# Mutating a minibinder against a Curvibacter DUF2141 domain-containing protein

Target sequence: MSILQRAFRVLPAGLVSMFLGAGLAQAADLTVVVGGVTKAEGQVMVALFNDAAGFPRGKVLNGQMTPAKPGQVEVTFKDLAPGTYAVSAYQDLNSNQRLDANMVGMPTEPYGFSRDAKGQFGPPKFGDAAIQVGSEAQRIQFKLSGQ

Starting binder sequence: DEHKELIKKIKKEFEKEYNKVDDEYYRMVAEVREMFREGKISKKEEKLLLSILNPLNWGLFATRISFNFTIMQLQ

Predicted structure:
Amino acid sequence: MSILQRAFRVLPAGLVSMFLGAGLAQAADLTVVVGGVTKAEGQVMVALFNDAAGFPRGKVLNGQMTPAKPGQVEVTFKDLAPGTYAVSAYQDLNSNQRLDANMVGMPTEPYGFSRDAKGQFGPPKFGDAAIQVGSEAQRIQFKLSGQ
Amino acid sequence: DEHKELIKKIKKEFEKEYNKVDDEYYRMVAEVREMFREGKISKKEEKLLLSILNPLNWGLFATRISFNFTIMQLQ
């Protein structure tokens, strides 16, 4: 008993620091559930952002595609560092890998943003769509509510 | 190779032209908001003018996200 108690107490501070450092650097998976899929046509295109300046009209951190299924689909972004992220999605109905738009520029295919964020005069701002990713696996959901 | 160099060239030209339109959009929005702040237009008029710019905002989004996914597929 005293030997076991002494063993636990004598763990070097360097080992404790190393374990804490490893835990703090640990990445987490983010599962994105995109609901409001009414047609089983084409693919749902999901873009991940980690930068307010790039959301939603700039650099994408990562992107995934998955076949559309009625109701909802999901994708997983693996090994994300802790931080603030935002997500956009659209349904590419005709599999041309584009968000189709009419002659004046308005999207004609379904789209949505994390937290069901909506902009007043266009896509939402990063802060309205922002989610926090920590050290544990996380699941978010939003709908394709625009068109 | 020549394929990768072509992609780089297309990306550079896209960013150049895209940013010109994006900058013009933001300049127009700033002007409308300034007119409201200065009392030259009502809140209702500000909303109507920003609504006229709304399709350009969405078009910039659609163009960007389409470009991003297309480039990802080519690399």

All structures and binding outcomes here are computed predictions, not experimental measurements.

## Serine in place of Leu60, asparagine in place of Phe61, isoleucine in place of Phe69

How do these second-helix mutations affect binding relative to the starting design, the first template?

Prediction: Very negatively. The mutant cannot be placed reliably on the target. In the template, binder Leu60 touches target Arg57, while Phe61 and Phe69 occupy largely hydrophobic patches. Lost packing is a likely cause, though no single mutation can be blamed.

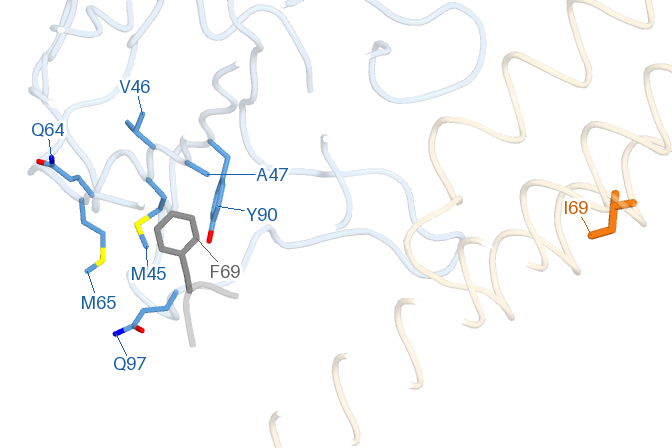
Isoleucine (orange) in place of Phe69 (gray), overlaid on the template's pose, with target residues including Met45, Met65 and Tyr90 in blue. Dashes in these pictures mark polar contacts in a single prediction; only those that persist from model to model count as bonds in the text.

## Tryptophan in place of Asn57

Is this second-helix mutation expected to strengthen or weaken binding?

Prediction: Weaken it greatly, leaving the binder's position uncertain. Binder Asn57 hydrogen-bonds to target Arg57 and the backbone of target Phe121. A bulky indole probably cannot reproduce the small amide's bonds.

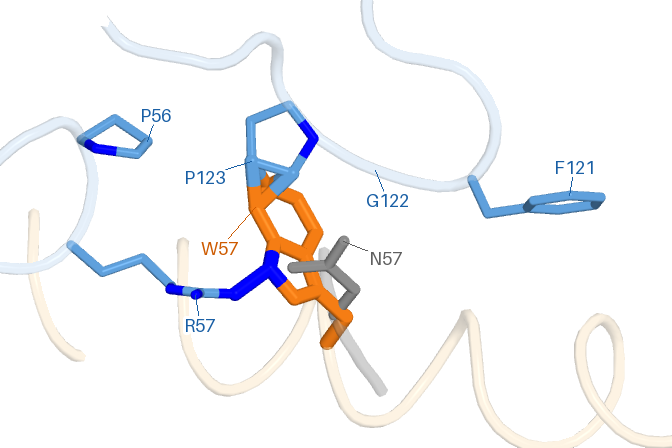
Tryptophan in place of Asn57, near target Arg57, Phe121 and Gly122.

## Glutamate in place of Asn68

Would glutamate at this second-helix position help or hurt the interaction?

Prediction: Help, and the mutant becomes the template. Binder residue 68 gives up a hydrogen bond to the target's Gly58 backbone, keeps touching Val60 and now reaches Lys59, whose positive charge may suit an acid. Elsewhere, binder Tyr18 gains a hydrogen bond to the target's Arg57 backbone, and binder Phe61 meets target Ser88.

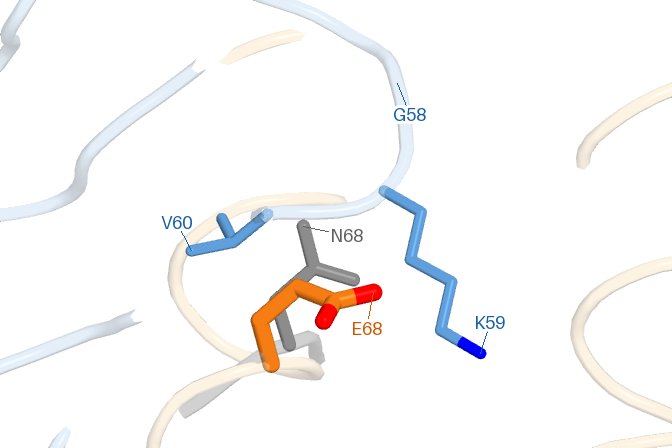
Glutamate in place of Asn68, beside target Gly58, Lys59 and Val60.

## Tyrosine in place of Trp58, glycine in place of Ala62, tyrosine in place of Phe69

Do these second-helix mutations compromise binding relative to the template?

Prediction: Yes, severely, and no dependable complex emerges. In the template, binder Trp58 lies against target Met106, Pro107, Tyr111 and Phe113, and binder Ala62 against target Leu99. Altered rings may fit poorly and glycine may loosen the helix, but these effects cannot be separated here.

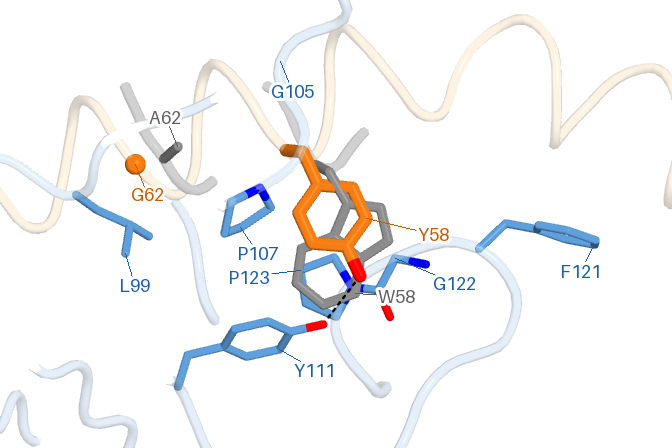
Tyrosine in place of Trp58 and glycine in place of Ala62, near target Leu99, Pro107 and Tyr111.

## Glutamine in place of Lys47

What is this second-helix mutation's effect on binding?

Prediction: Neutral, so the template stays. Either side chain rests against target Phe121, suggesting that this contact does not need a positive charge.

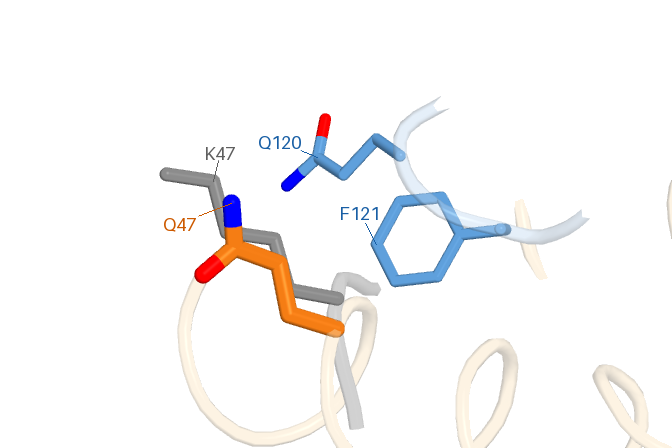
Glutamine in place of Lys47, beside target Gln120 and Phe121.

## Phenylalanine in place of Ile65

Should this second-helix mutant bind more strongly or more weakly?

Prediction: Far more weakly, with no trustworthy placement on the target. Binder Ile65 nestles against target Tyr90 and Leu99. Phenylalanine is also hydrophobic, so the trouble is probably its size and shape.

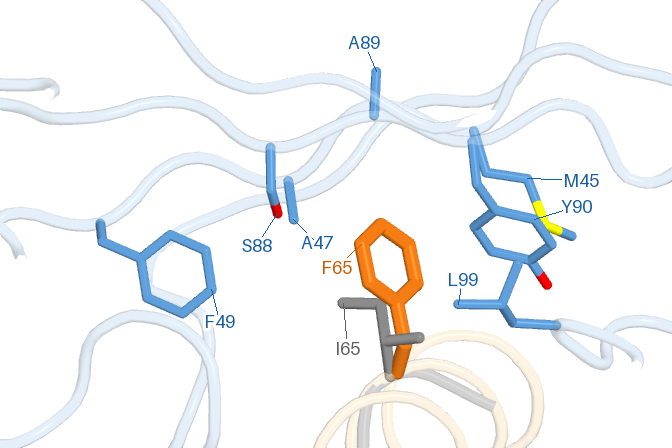
Phenylalanine in place of Ile65, near target Phe49, Tyr90 and Leu99.

## Leucine in place of Asn54, histidine in place of Trp58, asparagine in place of Gln73

Would these mutations along the second helix help or hurt the interaction?

Prediction: Hurt badly, leaving the bound arrangement in doubt. In the template, binder Asn54 hydrogen-bonds to the target's Gly122 backbone, and binder Gln73 touches target Met65 and Gln97. Leucine's side chain cannot hydrogen-bond, histidine offers less hydrophobic surface than tryptophan, and asparagine has less reach than glutamine. Any of these could contribute.

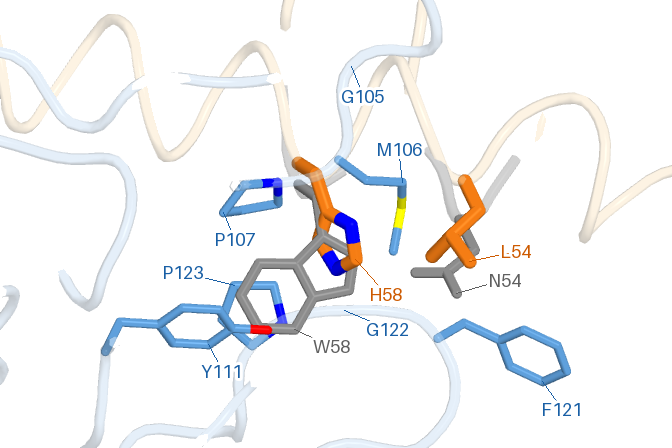
Histidine in place of Trp58 and leucine in place of Asn54, near target Met106, Tyr111 and Phe121.

## Valine in place of Phe69

Does this mutation, late in the second helix, compromise binding?

Prediction: Yes, heavily; the mutant finds no convincing fit. The binder's Phe69 ring spans the target's strands at Met45, Val46, Ala47, Gly63, Met65 and Tyr90. Valine is presumably too small to cover that surface.

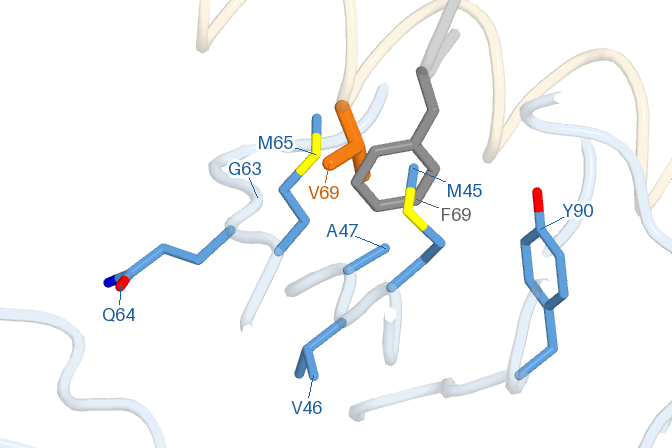
Valine in place of Phe69, near target Met45, Ala47, Met65 and Tyr90.

## Serine in place of Asn54

What effect does serine at this second-helix position have on binding?

Prediction: A positive one, and the mutant becomes the template, carrying Glu68 too. Binder residue 54 still touches target Phe121, but its hydrogen bond moves from the target's Gly122 backbone to that of Phe121. The shorter polar side chain may fit this loop more comfortably.

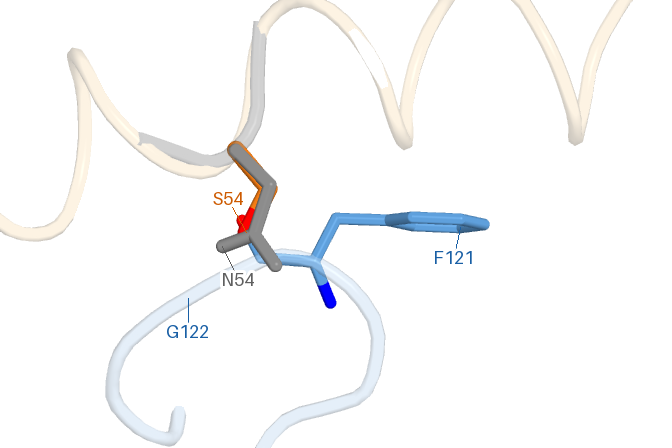
Serine in place of Asn54, beside target Phe121 and Gly122.

## Aspartate in place of Glu15

Is this first-helix mutation expected to strengthen or weaken binding?

Prediction: Neither, so the template keeps Glu15. The glutamate lies against target Lys59, which the shorter aspartate only grazes. That packing appears to matter little.

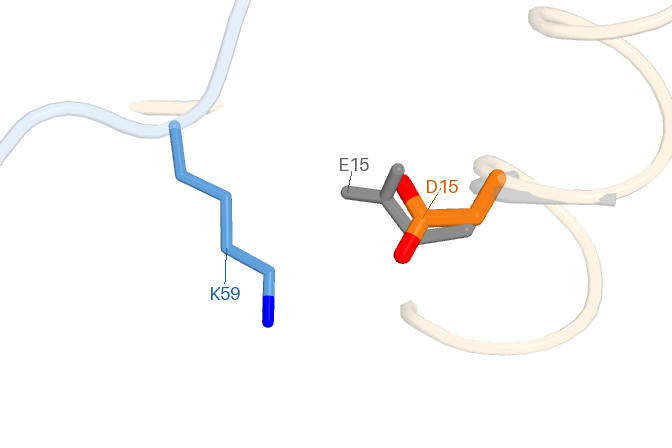
Aspartate in place of Glu15, near target Lys59.

## Aspartate in place of both Glu15 and Tyr26, valine in place of Gln73

Would these mutations, spread over both helices, help or hurt the interaction?

Prediction: Help, and all three enter the template. Binder Asp15 and Asp26 form salt bridges with target Lys59 and Arg57 respectively, replacing simple packing. Binder Val73 keeps the contacts with target Met65 and Gln97, while binder Phe61 loses touch with target Arg57. Charge pairing plausibly explains the gain, but Asp15 alone is neutral and the others are not tested singly.

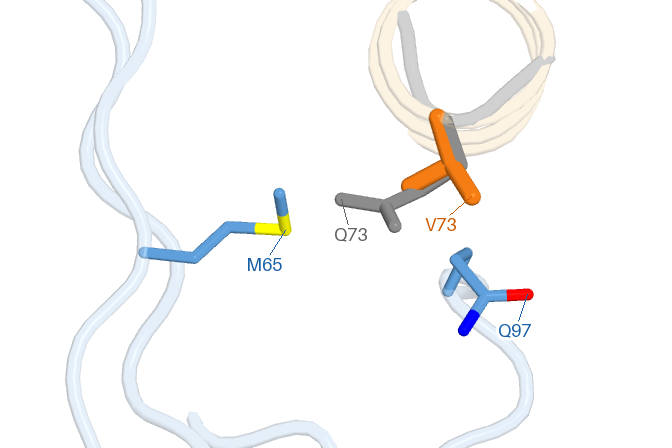
Valine in place of Gln73, beside target Met65 and Gln97.

## Asparagine in place of Asp22

Does this first-helix mutation compromise binding relative to the template?

Prediction: No, it roughly matches the template, which is retained. The salt bridge to target Arg57 becomes a hydrogen bond, and binder Asp15 loses its bridge to target Lys59. Apparently not every charge pair is essential.

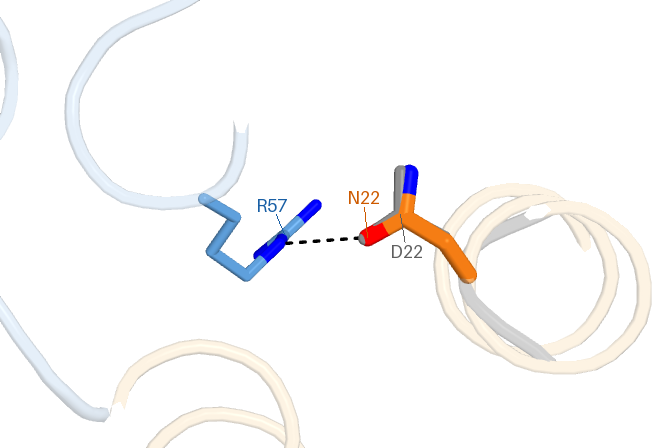
Asparagine in place of Asp22, beside target Arg57.

## Asparagine in place of Phe61

What is the effect on binding of this second-helix mutation alone?

Prediction: Strongly negative. Binder Phe61 sits among target Pro56, Ser88, Leu99, Phe113 and Pro123. Of these, asparagine keeps only the prolines, while adding hydrogen bonds to target Tyr90 and the Pro56 backbone. Binder Ile65 also parts from target Leu99. The new bonds seem a poor exchange for hydrophobic packing.

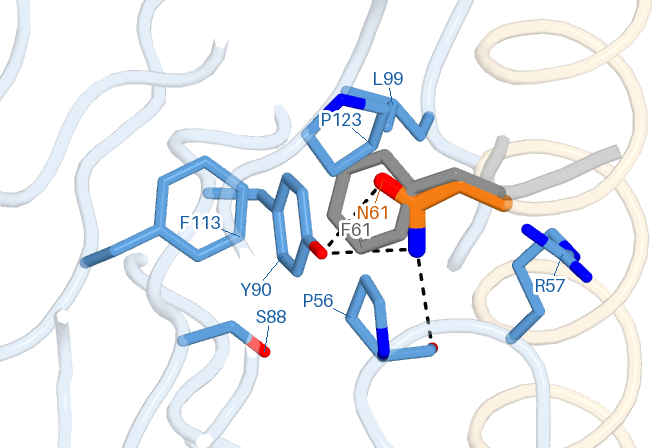
Asparagine in place of Phe61, among target Pro56, Tyr90, Leu99 and Phe113.

## Isoleucine in place of Leu50

Should this second-helix mutation strengthen or weaken binding?

Prediction: Neither, and the template is unchanged. Both isomers contact target Phe121, which seems to tolerate either branching pattern.

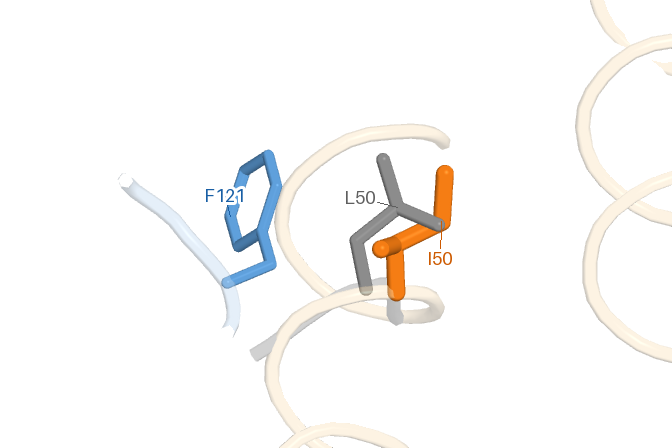
Isoleucine in place of Leu50, beside target Phe121.

## Tyrosine in place of Phe69

Would this second-helix mutation, on its own, help or hurt the interaction?

Prediction: Hurt. The ring still meets target Met45, Met65 and Tyr90, but trades Val46, Ala47 and Gly63 for the polar Asp92 and Gln97. Binder Glu68 also loses a hydrogen bond to the target's Val60 backbone. The added hydroxyl may draw the ring away from its hydrophobic seat.

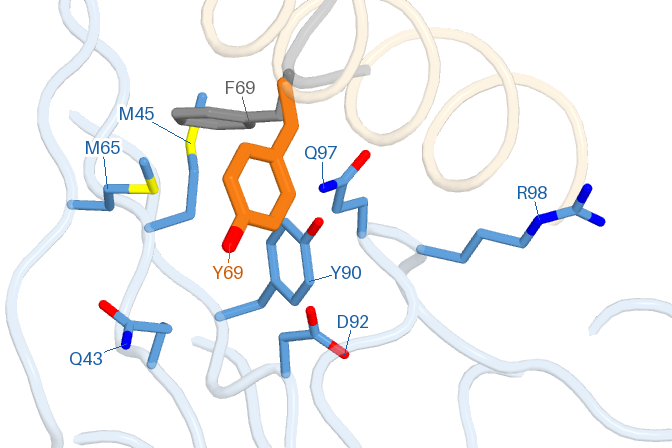
Tyrosine in place of Phe69, near target Met45, Tyr90, Asp92 and Gln97.

## Phenylalanine in place of Leu60, leucine in place of Ala62, methionine in place of Arg64

Do these second-helix mutations compromise binding?

Prediction: Yes, greatly. Binder Phe60 still touches target Arg57, and binder Leu62 reaches target Pro107 as well as Leu99, but methionine lacks Arg64's hydrogen bond to the target's Arg57 backbone. Binder Pro55 separates from target Val104 and Met106, binder Trp58 leaves target Phe113, and binder Arg33 nears the like-charged target Lys125. The added bulk may shift the interface, though no single cause is isolated.

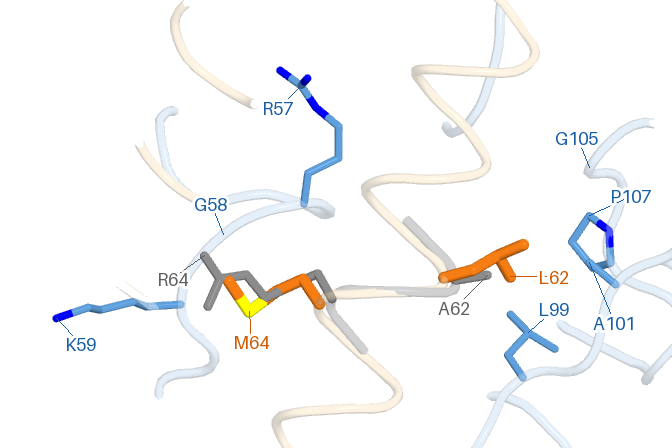
Methionine in place of Arg64 and leucine in place of Ala62, near target Arg57, Leu99 and Pro107.

## The final design and what the predictions favor

The best design carries Asp15, Asp26, Ser54, Glu68 and Val73, and is predicted to bind far better than the start, with a confidently modelled interface.

Final binder sequence: DEHKELIKKIKKEFDKEYNKVDDEYDRMVAEVREMFREGKISKKEEKLLLSILSPLNWGLFATRISFEFTIMVLQ

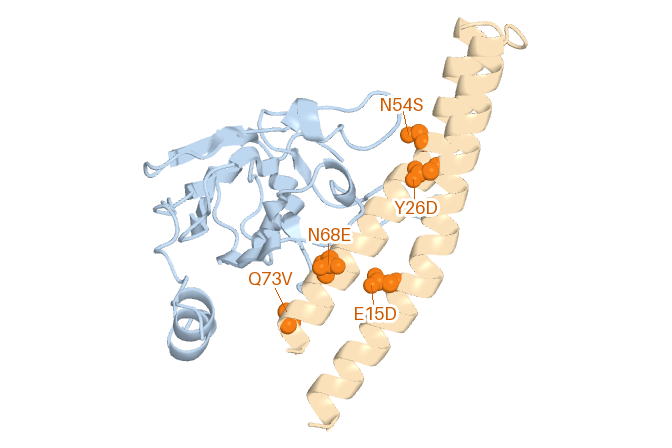
The final complex, with the target pale blue, the binder pale orange and the mutated side chains as orange spheres.

The predictions favor a closely fitted hydrophobic face on the binder's second helix: phenylalanine at 61 and 69, isoleucine at 65, and probably tryptophan at 58 and alanine at 62, though those two are mutated only in combinations. Beside it, they favor small polar residues, Ser54 and Asn57, against the target's Phe121 loop. Acidic binder residues at 15, 26 and 68 appear to suit target Arg57 and Lys59, while binder positions 22, 47 and 50 tolerate the conservative mutations tried.

They argue against bulky rings at binder positions 57 and 65, a small polar residue at 61, and either a smaller side chain or an added hydroxyl at 69.